The site on this target, an antibiotic biosynthesis monooxygenase from a Solirubrobacterales bacterium, poses a mixed chemical problem. Acidic side chains lie beside small and hydrophobic residues on its helices, with a loop close by. A binder, here a nanobody, meets charged groups that are costly to strip of water right next to nonpolar surface that is favorable to bury.

Target sequence: MTITVCVDMEFKPEEIDDVVAGLAAMLPDTRAFDGCLSVHTVQRADDPAHVRLIERWESRAAQERYAAWRAQSPNGLADAFVTPPAFTYFDELPDV

Starting nanobody: QVQLVESGGGLVQAGGSLRLSCAASGFKVRFWSAHWYRQAPGKEREWVAAIMPFFGGTHYADSVKGRFTISRDNAKNTVYLQMNSLKPEDTAVYYCNVDRKGHGKPLEEYWGQGTQVTVSS

Both the structures and the binding changes described here come from computational prediction, not measurement. Residues are numbered sequentially along each chain, without an antibody numbering scheme.

At the start, the nanobody's CDR1 loop offers K28 and R30 to target E15 and lays F31 beside them. CDR2 sets P53, F54 and F55 against the surface around target G22, M26 and L77. In CDR3, R100 and K105 pair with target D18 and D17. Every mutation is in the nanobody, and each candidate is built from and compared with the template, the best design so far.

## Candidate 1

Problem: Is predicted binding preserved, improved, or reduced following V29G/H103Y?

Solution: Greatly reduced. Neither V29 in CDR1 nor H103 in CDR3 holds a steady target contact in the template, yet the candidate cannot be placed reliably on the target. An effect on loop shape is possible, but this pair alone cannot show which mutation is responsible.

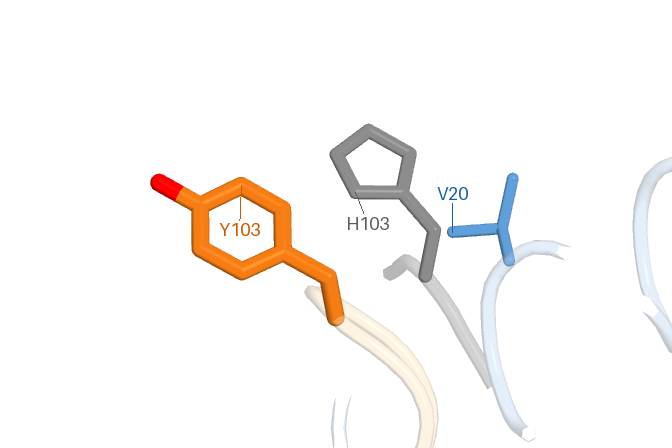
H103Y near target V20, with the candidate laid onto the template's pose; in close-ups the old side chain is gray, the new one orange and target residues blue. These views use one predicted model apiece and draw its polar contacts as dashes; the discussion ignores those that don't recur across predictions.

## Candidate 2

Problem: Does K101L/H103Y reduce predicted binding?

Solution: Yes, it reduces it. In CDR3, K101 only grazes target A21, and H103 has no steady partner. Their replacements do find nonpolar surface, L101 on target A24 and Y103 on target V20, but nanobody F54 loses its contact with target G76. That loss, or removing a positive charge near an acidic surface, may outweigh the new packing.

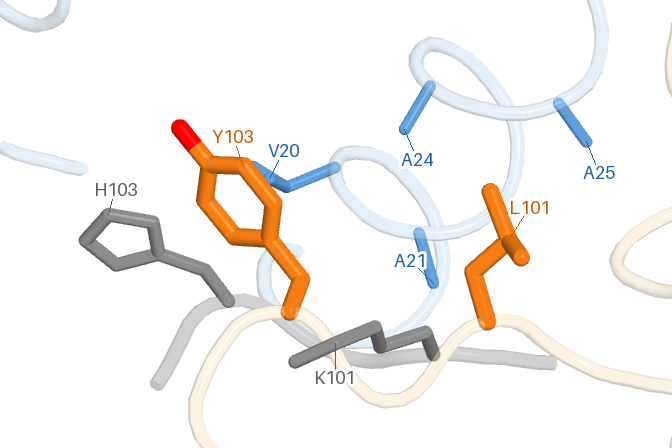
K101L/H103Y with target V20, A21, A24 and A25.

## Candidate 3

Problem: If F31K were made, would predicted binding suffer?

Solution: Yes, severely. F31 in CDR1 rests against target E15, D18 and V19, and with lysine there no dependable pose emerges. Two acidic neighbors might seem to invite a positive charge, but the ring probably serves to cover V19 and the carbon stems of those acids.

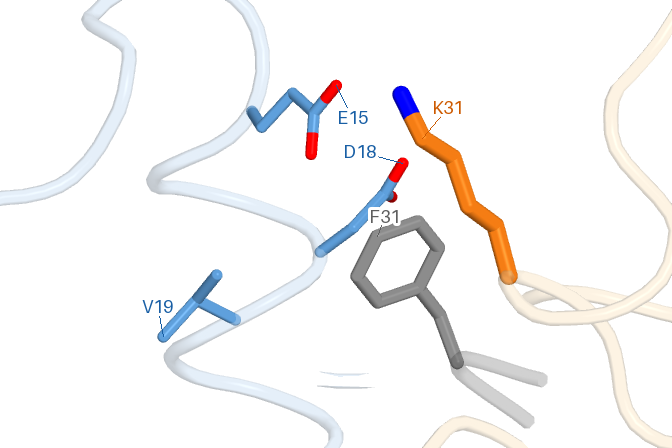
F31K with target E15, D18 and V19.

## Candidate 4

Problem: Is it true that G102R/P106E would leave predicted binding unaffected?

Solution: No, it is expected to rise, and this candidate becomes the template. The contacts explain little. In CDR3, G102 brushes target A21, and R102 only brushes target D17 and A21. Position 106 has no steady partner before or after, and nanobody R100 stops packing against target A21. Arginine may suit the acidic surroundings, or replacing a glycine and a proline may reshape the loop, but neither mutation can be credited alone.

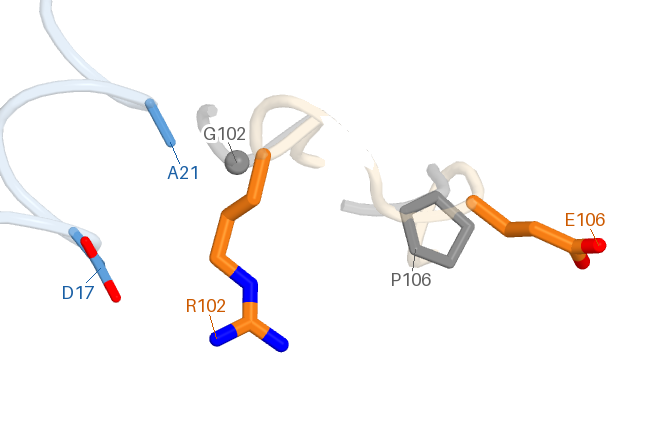
G102R/P106E with target D17 and A21.

## Candidate 5

Problem: Does V29G sacrifice predicted binding strength?

Solution: Yes, a great deal of it. V29 has no steady target contact, but glycine here leaves the complex without a trustworthy pose. The valine probably braces CDR1, holding its neighbors toward the target, while glycine lets the backbone wander. This mutation could account for the result of candidate 1.

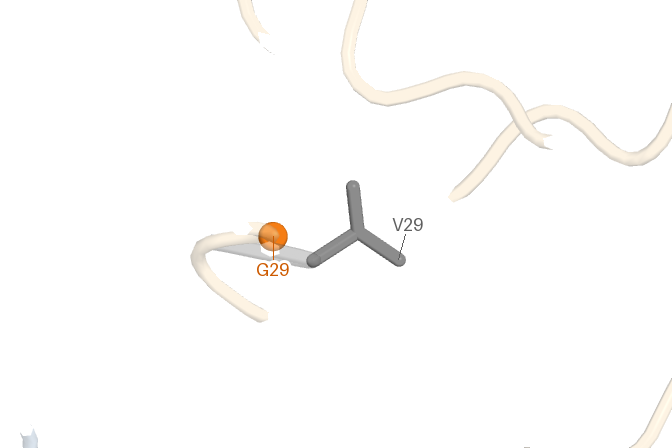
V29G laid onto the template's pose, with no target residue close enough to draw.

## Candidate 6

Problem: What does H103Y do to the predicted strength of the complex?

Solution: Nothing notable, so the template keeps H103. Neither histidine nor tyrosine makes a steady target contact here. This suggests that the losses in candidates 1 and 2 owe more to the accompanying mutations, although those candidates came from an earlier template.

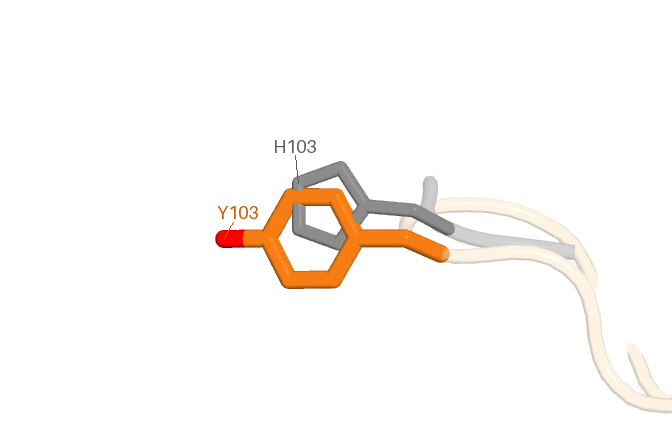
H103Y, with no target residue close enough to draw.

## Candidate 7

Problem: Is predicted binding preserved, improved, or reduced following F55Q?

Solution: Reduced. F55 in CDR2 lies against target M26, R70, N75 and L77. Glutamine keeps R70 and N75 but loses the two hydrophobic partners, and nanobody R100 returning to target A21 does not make up for it. A polar amide is probably a poor cover for methionine and leucine.

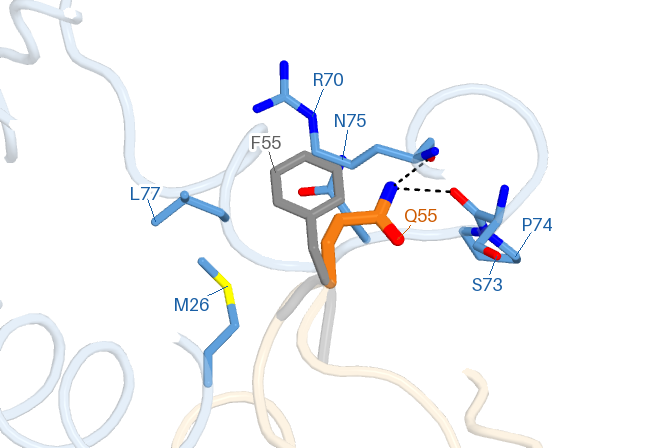
F55Q with target M26, R70, N75 and L77.

## Candidate 8

Problem: Does G56F reduce predicted binding?

Solution: Yes, drastically. G56 has no steady target contact, and phenylalanine there yields no reliable pose. The position directly follows F54 and F55, so CDR2 may need a backbone turn that glycine makes easily, or may lack room for another ring.

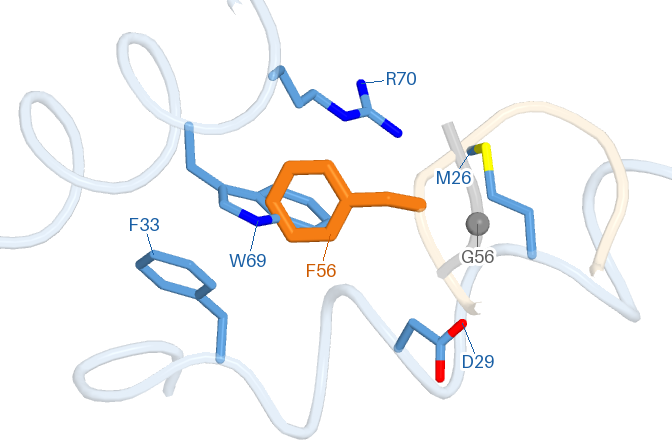
G56F laid onto the template's pose, near target M26, D29, W69 and R70.

## Candidate 9

Problem: If S33F/R100Q were made, would predicted binding suffer?

Solution: Yes, it would suffer. In CDR1, F33 packs against target A25, which serine only skims. In CDR3, Q100 exchanges arginine's salt bridge with target D18 for a hydrogen bond and contacts target A21, while nanobody R102 takes up a salt bridge to D18.

Elsewhere, nanobody M52 comes against target D29 as H59 loses its hydrogen bond to that residue, and nanobody K28 approaches the like charge of target K12. These weakened polar pairings may explain the decline, but the two mutations cannot be separated.

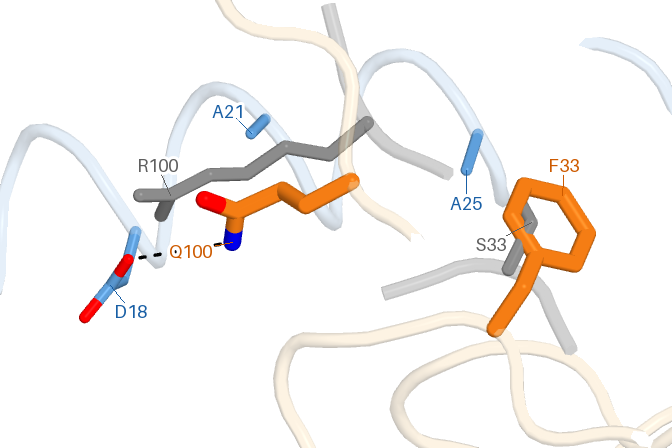
S33F/R100Q with target D18, A21 and A25.

## Candidate 10

Problem: Is it true that R30H would leave predicted binding unaffected?

Solution: No, it is expected to rise, and H30 joins the template. R30 in CDR1 forms a salt bridge with target E15 and a hydrogen bond to the backbone of target G76. Histidine gives up the bridge but keeps that bond, packs against G76 and adds a hydrogen bond to target D79. A compact polar ring seems to fit this loop better than a long, flexible side chain.

Nanobody M52 and R100 also gain packing on target A25 and A21, respectively. K28 still pairs with target E15, though it now sits near target K12.

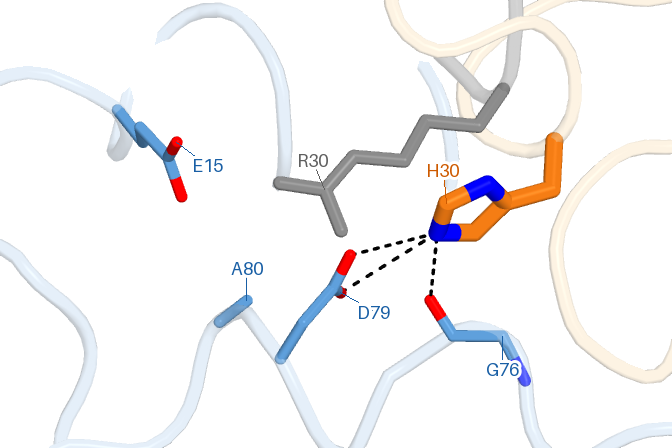
R30H with target E15, G76, D79 and A80.

## Candidate 11

Problem: Does K28Y/F54Y sacrifice predicted binding strength?

Solution: Yes, heavily, and no credible pose remains. In the template, K28 forms salt bridges with target E15 and D79, while F54 nestles among target V19, G22, L23, M26, G76 and L77. One mutation removes a paired charge and the other brings a hydroxyl into a nonpolar pocket, so either could be costly.

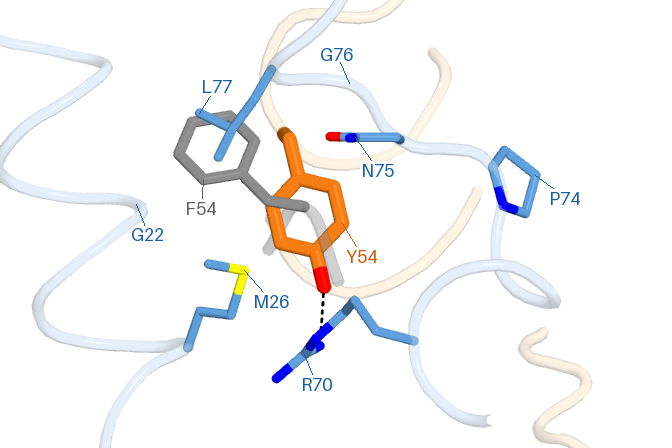
F54Y with target G22, M26, G76 and L77.

## Candidate 12

Problem: What does M52D/F54Y do to the predicted strength of the complex?

Solution: Weakens it sharply, leaving the placement uncertain. M52 in CDR2 packs against target A25. Aspartate is shorter and brings negative charge toward an already acidic face, which could be unfavorable. With the pocket residue F54 also changed, however, its own effect is unknown.

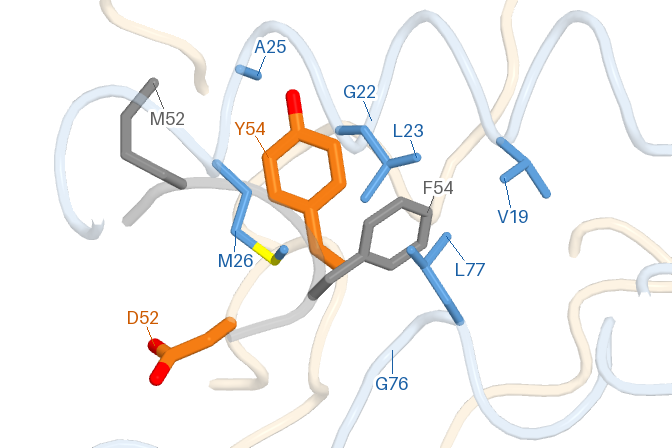
M52D/F54Y with target V19, G22, L23, A25, M26 and L77.

## Candidate 13

Problem: Is predicted binding preserved, improved, or reduced following F54Y alone?

Solution: Greatly reduced, again with no dependable pose. Tyrosine adds only a hydroxyl, but the pocket lined by target V19, L23, M26 and L77 probably offers it neither space nor a hydrogen-bond partner. F54Y is enough to explain the two preceding results, so they say little about K28Y or M52D.

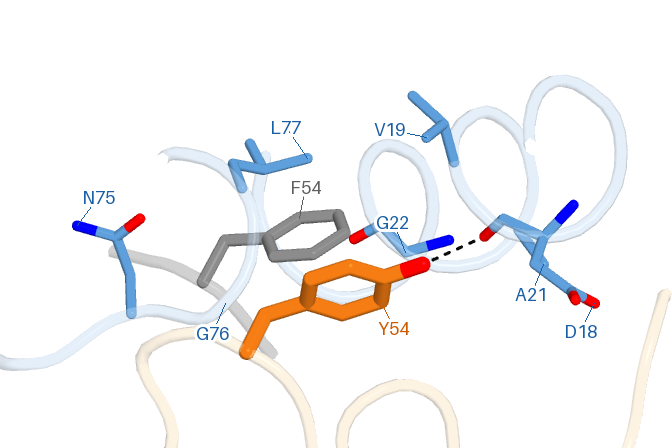
F54Y with target V19, G22, G76 and L77.

## Candidate 14

Problem: Does P53I/G57S reduce predicted binding?

Solution: Yes, by a wide margin, and the candidate has no reliable placement. P53 sits against target G22 and A25, while the backbone of G57 hydrogen-bonds to target D29. Proline restricts a backbone and glycine permits unusual angles, so either replacement could distort CDR2. Their separate effects are unresolved.

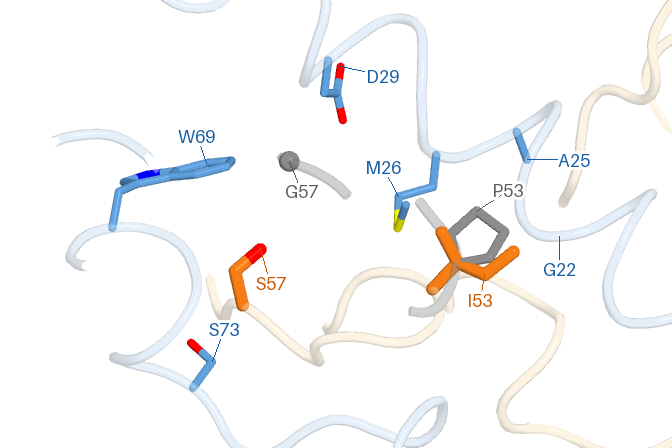
P53I/G57S with target G22, A25, M26 and D29.

## Candidate 15

Problem: If F31E were made, would predicted binding suffer?

Solution: Yes, badly, with no convincing pose. Glutamate removes the ring that covers target E15, D18 and V19 and puts a negative charge beside two acids. Repulsion may contribute, but lysine is also disfavored here, so lost nonpolar packing is the likelier common cause.

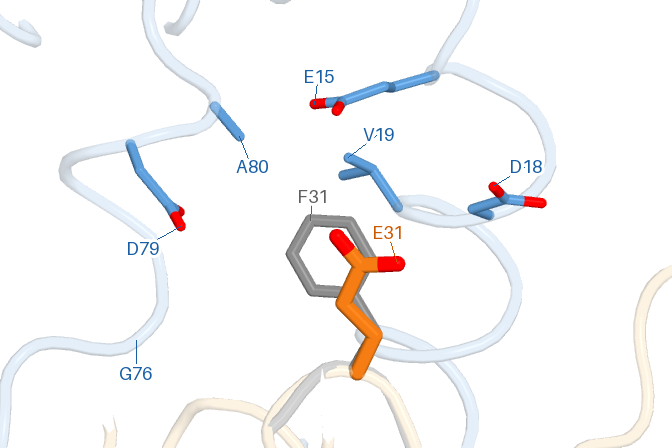
F31E laid onto the template's pose, near target E15, D18 and V19.

## Candidate 16

Problem: Is it true that F31H would leave predicted binding unaffected?

Solution: No, it is expected to drop steeply, and the pose again becomes unreliable. Histidine keeps a flat ring but is smaller and more polar. Together with lysine and glutamate, it suggests that the patch at target E15, D18 and V19 calls for hydrophobic bulk, and that aromaticity alone is insufficient.

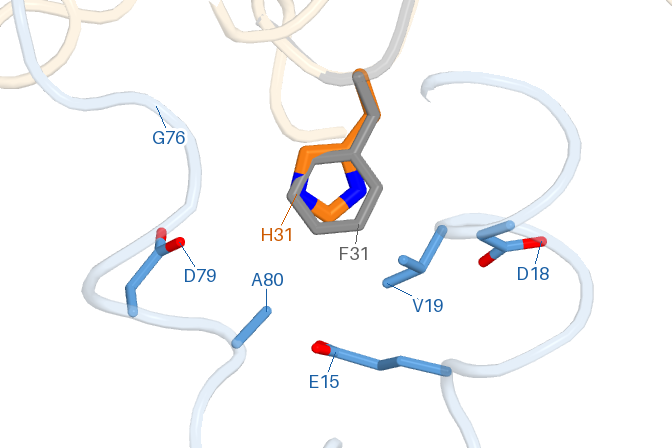
F31H laid onto the template's pose, near target E15, D18 and V19.

## Candidate 17

Problem: Does V29G/F55S sacrifice predicted binding strength?

Solution: Yes, much of it. Position 29 still has no steady target contact. S55 keeps target N75 and hydrogen-bonds to the backbone of target P74, but loses phenylalanine's contacts with target M26, R70 and L77. Nanobody H30 also loses its bond to target D79. A looser CDR1 and an uncovered hydrophobic patch both fit earlier results, and their shares are unclear.

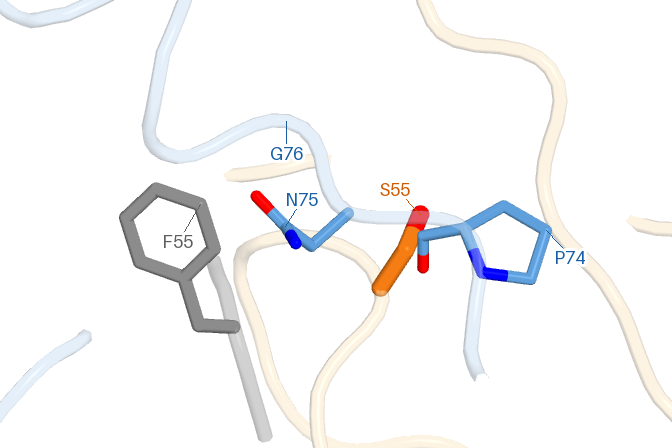
F55S with target P74, N75 and G76, with the template laid onto the candidate's pose.

## Candidate 18

Problem: What does H59S do to the predicted strength of the complex?

Solution: Weakens it greatly. H59 in CDR2 hydrogen-bonds to target D29, whereas serine, probably too short, makes no steady contact. Nanobody R102 also loses the salt bridge to target D18 that it has in the current template. New backbone hydrogen bonds, from F54 to target G76 and from F55 to target S73, do not compensate. H59 may help anchor this edge of the interface.

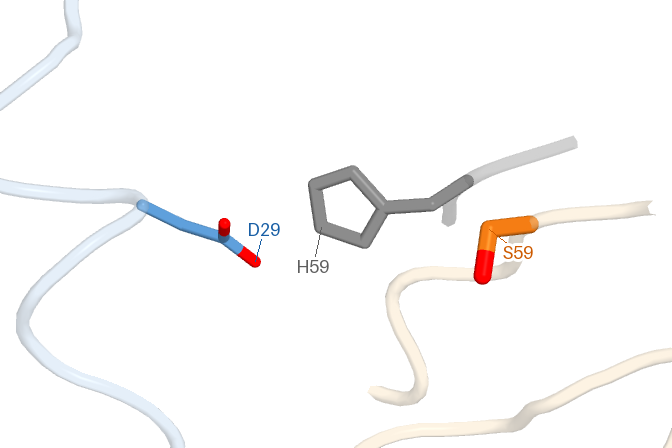
H59S with target D29.

## The resulting design

The best design overall is candidate 10, carrying R30H/G102R/P106E. Its predicted binding is far better than that of the starting nanobody, and its interface is modelled with confidence.

Final nanobody: QVQLVESGGGLVQAGGSLRLSCAASGFKVHFWSAHWYRQAPGKEREWVAAIMPFFGGTHYADSVKGRFTISRDNAKNTVYLQMNSLKPEDTAVYYCNVDRKRHGKELEEYWGQGTQVTVSS

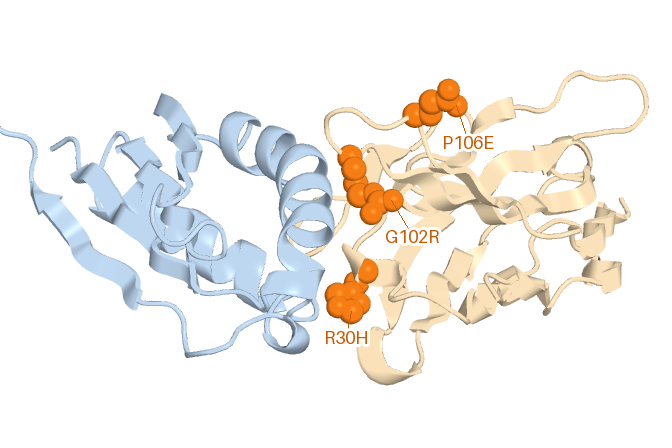
The whole final complex, with the target pale blue, the nanobody pale orange and the side chains that differ from the start as orange spheres.

## What this target wants

The predictions favor a hydrophobic core of three nanobody phenylalanines: F31 over target E15, D18 and V19, F54 in the pocket around target G22 and L23, and F55 over target M26 and L77. Every more polar replacement tried at these positions lowers predicted binding. M52 and P53 extend the core over target A25.

Around it, the predictions favor hydrogen-bond donors and positive charges facing the acids. H30 reaches target G76 and D79, and H59 holds target D29. K28 pairs with target E15 and D79, and R100 and R102 with target D18, although these charges are never tested singly.

The changes to avoid, on these predictions, are polarity in the core, a short side chain at 59, and mutations likely to disturb the loops. V29 and G56 both appear important without any steady target contact, and P53 and G57 are best kept together.